Side-chain choices for a minibinder against a betaproteobacterial zinc-binding protein

An arginine on a loop was the most distinctive residue of this site, a positive charge beside a helix lined with alanines, valines and glutamates. The target was a zinc-binding protein from Betaproteobacteria, and the binder was a 65-residue minibinder that met it with two helices and nearby loops. All structures and binding effects described here were computed, not measured, and may be mistaken.

Target sequence: MRSRSLPLVYACSGCSSVAQAANHLAVKLDREGKAEMSCISGVGGGVRSLVKTARSGRPVLALDGCALACVKACLANAGVQPDIHLVLNQLGARKRYQADCSEAELAVADAVVTEAAEALQRKIGRAAGADVLVDS

Starting binder: SENTPAEMRELLLDAAKILLEKPLSARNGELFIAVAEEHMGVLSPADQREVRRAIAEFRARIRDQ

In the starting model, the binder's first helix ran past that arginine, target Arg94, and on to target Leu91. Both binder helices lay against the target helix carrying Val108, Ala111 and Val112, while binder Ser25 and Asn28 hydrogen-bonded to target Glu115. Each mutant was made from, and compared with, the best design up to that point, called the current lead.

Leu31Arg, in the binder's second helix, scored above the starting design. Leucine had rested against target Ala111. Arginine kept that contact and added a salt bridge to target Asp110, although it also came near the positive charge of target Lys28. An arginine has a nonpolar stem and a charged tip, so it can pack and pair at once, and here the pairing probably outweighed the repulsion. This mutant became the current lead.

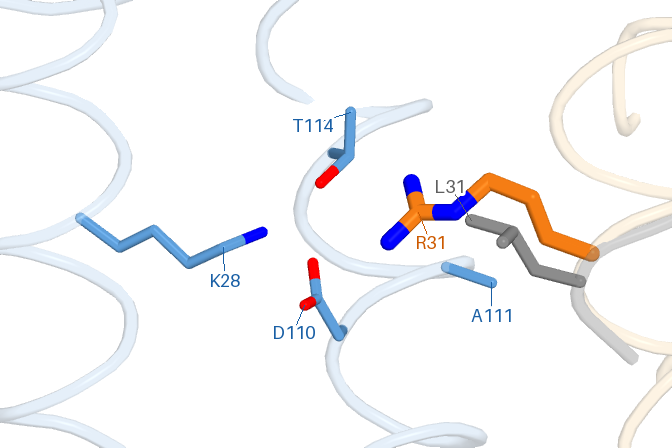
Leu31Arg is shown with the old side chain in gray, the new one in orange, and target Lys28, Asp110, Ala111 and Thr114 in blue. Dashes in these pictures mark polar contacts in a single prediction; some don't hold up in repeat predictions, and the text doesn't count them.

Leu11Lys, in the first helix, ranked far worse than the current lead. Leucine had nestled among target Gly92, Ala104, Glu105 and Val108, and with lysine the model found no reliable way to dock the binder. The likely cause was the cost of stripping water from a charged group to bury it in a largely nonpolar spot.

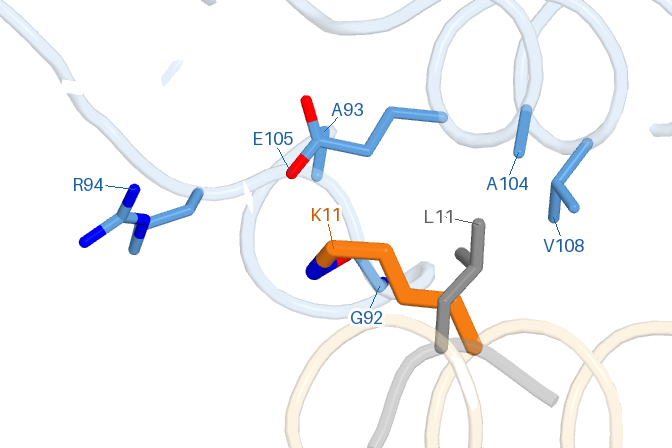
Leu11Lys is shown among target Gly92, Arg94, Ala104, Glu105 and Val108.

The double mutant Met8Trp and Arg31Thr was far less likely to bind, by the model. Binder Met8 had only grazed target Ala104, whereas Arg31 had held the salt bridge to target Asp110. No trustworthy complex emerged. A bulky tryptophan might have crowded the first helix, and threonine could not supply a salt bridge, but the two effects could not be separated.

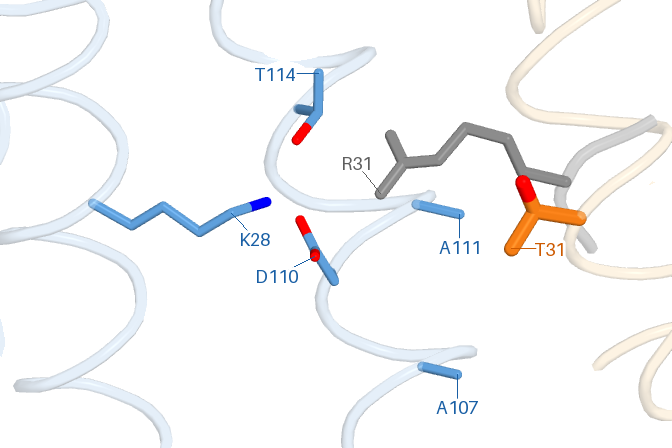
Arg31Thr is shown beside target Lys28, Ala107, Asp110, Ala111 and Thr114.

Glu10Asp scored about level with the current lead and was not kept. The glutamate, in the first helix, had formed a salt bridge with target Arg94, which the shorter aspartate scarcely reached. Binder Val35 also lost its contact with target Val108. Neither interaction appeared to matter much in this setting.

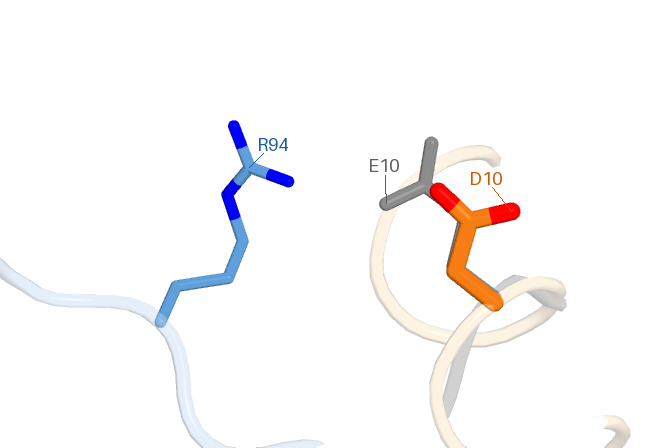
Glu10Asp is shown next to target Arg94.

Glu7Gly, one turn earlier on the same helix, was expected to reduce affinity. This glutamate had lain along target Arg94 and formed salt bridges with both it and target Arg96. Glycine left almost no contact, and binder Lys22 also came away from target Val112. The lost charge pairing offered a plausible explanation, though glycine's tendency to loosen helices may have added to it.

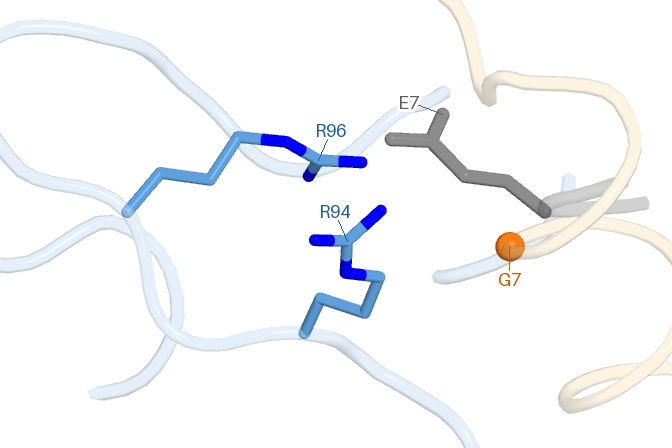
Glu7Gly is shown with target Arg94 and Arg96.

With Phe32Trp, in the second helix, the design ranked worse. Phenylalanine had covered target Val108, Ala111 and Val112, but the larger tryptophan touched only Val108. Binder Lys22 and Val35 also lost their contacts with target Val112 and Val108, respectively. The bigger ring seemed to prop the surfaces apart, a reminder that more side chain need not mean more contact.

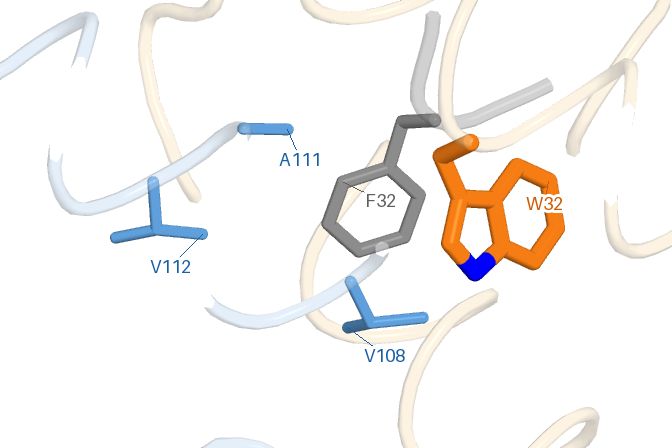
Phe32Trp is shown against target Val108, Ala111 and Val112.

Leu11Lys combined with Arg31Leu scored far below the current lead. The pair replaced the leucine that had sat against target Ala104 and Val108 and removed the bridge to target Asp110, and the binder could not be placed with confidence. Each mutation was already disfavored alone, and the lysine by itself had been enough to cause a large drop.

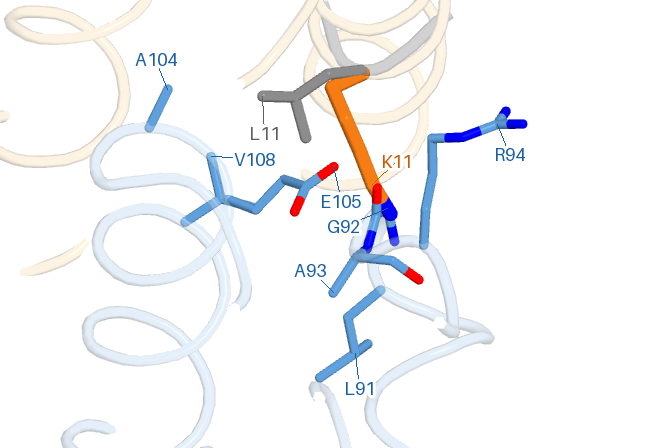
Leu11Lys is shown with the variant laid onto the earlier design's pose, near target Leu91, Gly92, Ala104, Glu105 and Val108.

Leu11Asn was expected to hurt severely. The packing against target Gly92, Ala104, Glu105 and Val108 again gave way to an uncertain docking. Asparagine is uncharged and close to leucine in size, so charge alone could not explain the trouble at this position. Together with lysine, it suggested that the spot required a hydrophobic side chain.

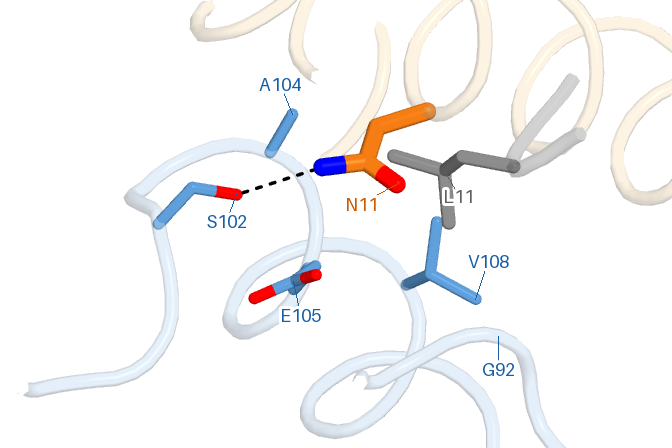
Leu11Asn is shown among target Gly92, Ser102, Ala104, Glu105 and Val108.

Ile18Asn, farther along the first helix, made the design less likely to bind, by the model. Isoleucine had pressed against target Leu91, which asparagine hardly met. A new contact between binder Asn28 and target Thr114 evidently did not compensate. A polar amide was presumably a poor partner for the target's leucine, although the penalty was smaller than at binder position 11.

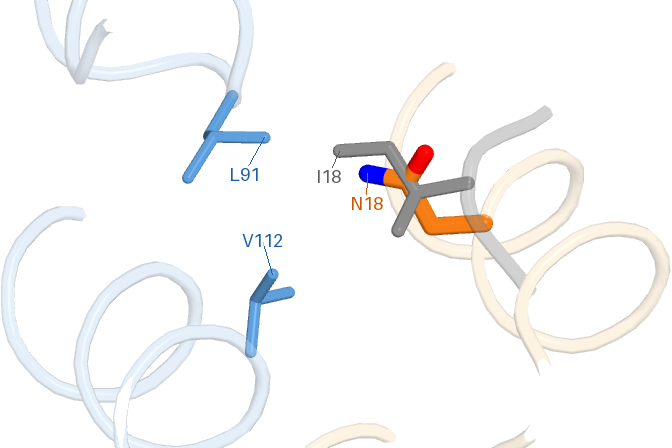
Ile18Asn is shown with target Leu91 and Val112.

Arg31His ranked worse than the current lead. Histidine settled against target Ala107, giving up arginine's packing with target Asp110 and Ala111 and its salt bridge, while binder Val35 parted from target Val108. Histidine is shorter and mostly neutral, so the result fit the idea that this position benefited from a positive charge able to reach the aspartate.

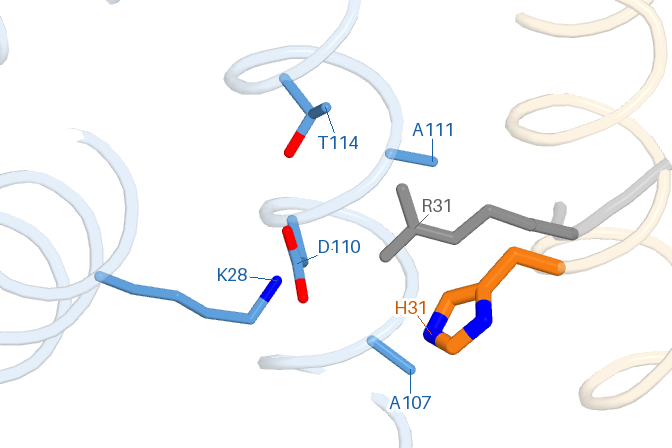
Arg31His is shown beside target Lys28, Ala107, Asp110, Ala111 and Thr114.

A mutant carrying both Ile18Trp and Arg31His scored below the current lead. Where isoleucine had touched target Leu91, tryptophan spread over target Leu91, Gly92 and Val108, and binder Asn28 gained contact with target Thr114. Histidine lay against target Ala111 but again lacked the salt bridge. Because Arg31His had also ranked worse alone, the tryptophan's own effect remained unclear, except that its broader packing did not rescue the design.

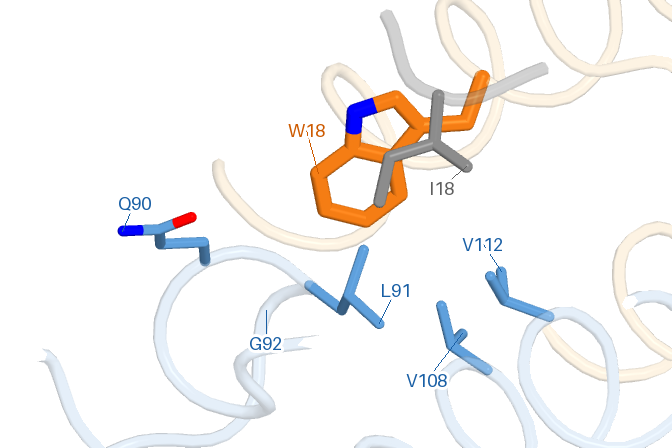
Ile18Trp is shown with target Gln90, Leu91, Gly92, Val108 and Val112.

Asp14Arg, in the first helix, was expected to enhance affinity. Aspartate had made only glancing contact with target Gly92. Arginine reached farther, lying against target Leu91 and donating a hydrogen bond to the backbone of target Gln90. Either contact could have helped, as could removing a negative charge from beside the target's backbone carbonyls. The mutant became the current lead, now carrying Arg14 and Arg31.

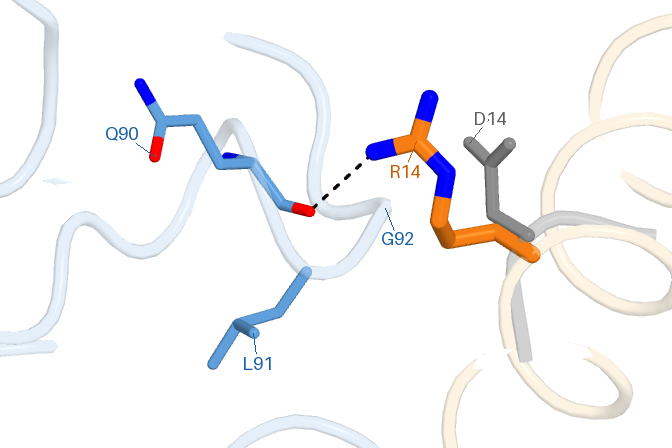
Asp14Arg is shown next to target Gln90, Leu91 and Gly92.

Arg14Thr ranked about the same as this new lead. Threonine lost the hydrogen bond to target Gln90 but fitted against target Leu91 and Gly92. Neither that bond nor a positive charge therefore seemed essential. What arginine and threonine shared was contact with target Leu91 and the absence of aspartate's charge, making these the likelier sources of the earlier gain. Arg14 stayed.

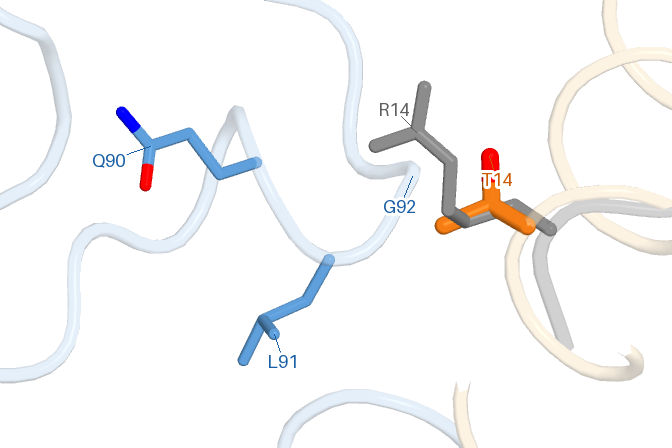
Arg14Thr is shown next to target Gln90, Leu91 and Gly92.

Glu10Asp, now made in the lead containing Arg14, left predicted affinity essentially unchanged. This time aspartate preserved the salt bridge to target Arg94. The mutation had thus been neutral both with and without the bridge, suggesting that this pairing contributed little. The lead kept Glu10.

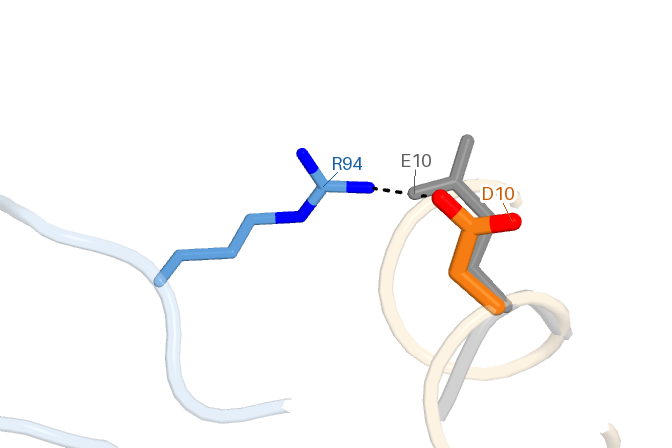
Glu10Asp is shown with target Arg94.

Leu11Lys together with His39Trp was expected to reduce affinity sharply. Binder His39, in the second helix, had only brushed target Ala104, while Leu11 had filled the space beside target Gly92, Ala104, Glu105 and Val108. The mutant gave no dependable arrangement to inspect. Lysine could account for the result, as before, so little could be concluded about the tryptophan.

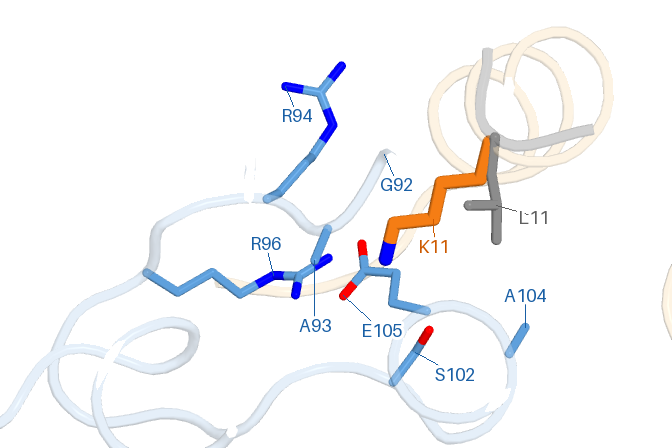
Leu11Lys is shown with the variant laid onto the earlier design's pose, near target Gly92, Arg94, Arg96, Ala104 and Glu105.

Lys22Ile paired with Phe32Val scored far above the current lead. In the loop between the binder's first and second helices, isoleucine kept lysine's contact with target Val112. Valine gave up phenylalanine's packing against target Val108, Ala111 and Val112 and only skimmed Ala111. Elsewhere, binder Arg14 gained contact with target Gly92, and binder Asn28 with target Thr114. Isoleucine may have suited the nonpolar valine better, and a smaller residue at position 32 may have let the helices settle. Still, the contacts did not readily explain so large a gain, and neither mutation was tested alone. Both were kept.

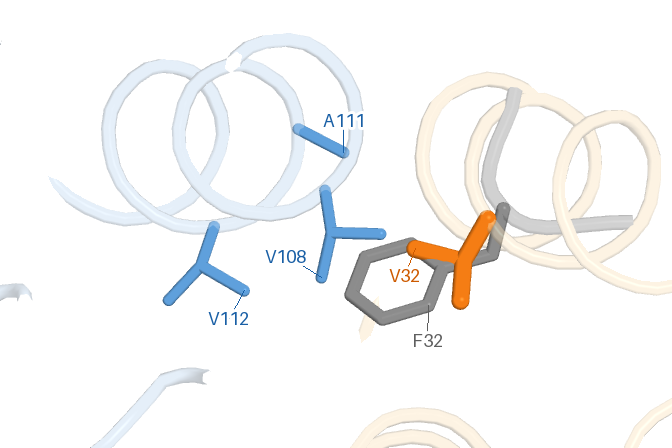
Phe32Val is shown against target Val108, Ala111 and Val112.

That mutant was the best design overall. It carried Asp14Arg, Lys22Ile, Leu31Arg and Phe32Val, ranked far better than the start, and had a confidently predicted interface.

Final binder: SENTPAEMRELLLRAAKILLEIPLSARNGERVIAVAEEHMGVLSPADQREVRRAIAEFRARIRDQ

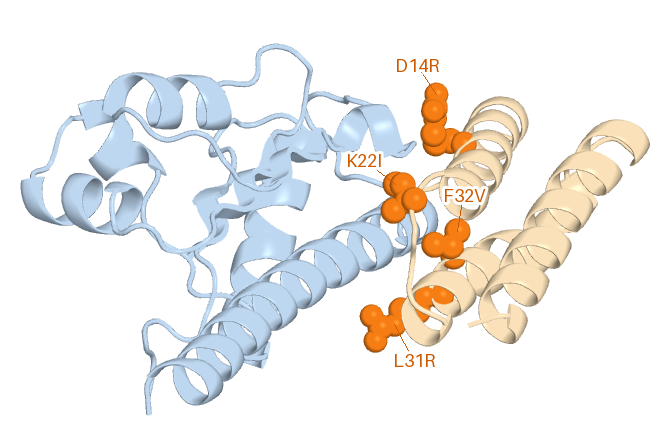
The whole final complex is shown with the target in pale blue, the binder in pale orange, and the side chains that differ from the start as orange spheres.

Taken together, the predictions favored a hydrophobic center on the binder's first helix. Leu11, against target Gly92, Ala104, Glu105 and Val108, appeared to be the most sensitive position tested, and Ile18 was preferred to a polar residue beside target Leu91. Around that center they favored an acidic residue at binder position 7, facing target Arg94 and Arg96, and accepted either acid at position 10. At position 14, arginine or threonine was preferable to aspartate. Hydrogen bonds from binder Ser1 and Asn3 to the target stretch from Asp100 to Glu105, and from binder Ser25 and Asn28 to target Glu115, were present in both the starting and final models, but their worth was never tested.

On the second helix, the predictions favored arginine at position 31 over leucine or histidine. In the final model it retained only its contact with target Ala111, so the salt bridge remained a tentative explanation. Across target Ala111 and Val112, they favored binder Ile22 and Val32 as a pair. The choices to avoid, by the model, were a charged or polar residue at binder position 11, asparagine at 18, glycine at 7 and a ring as large as tryptophan at 32.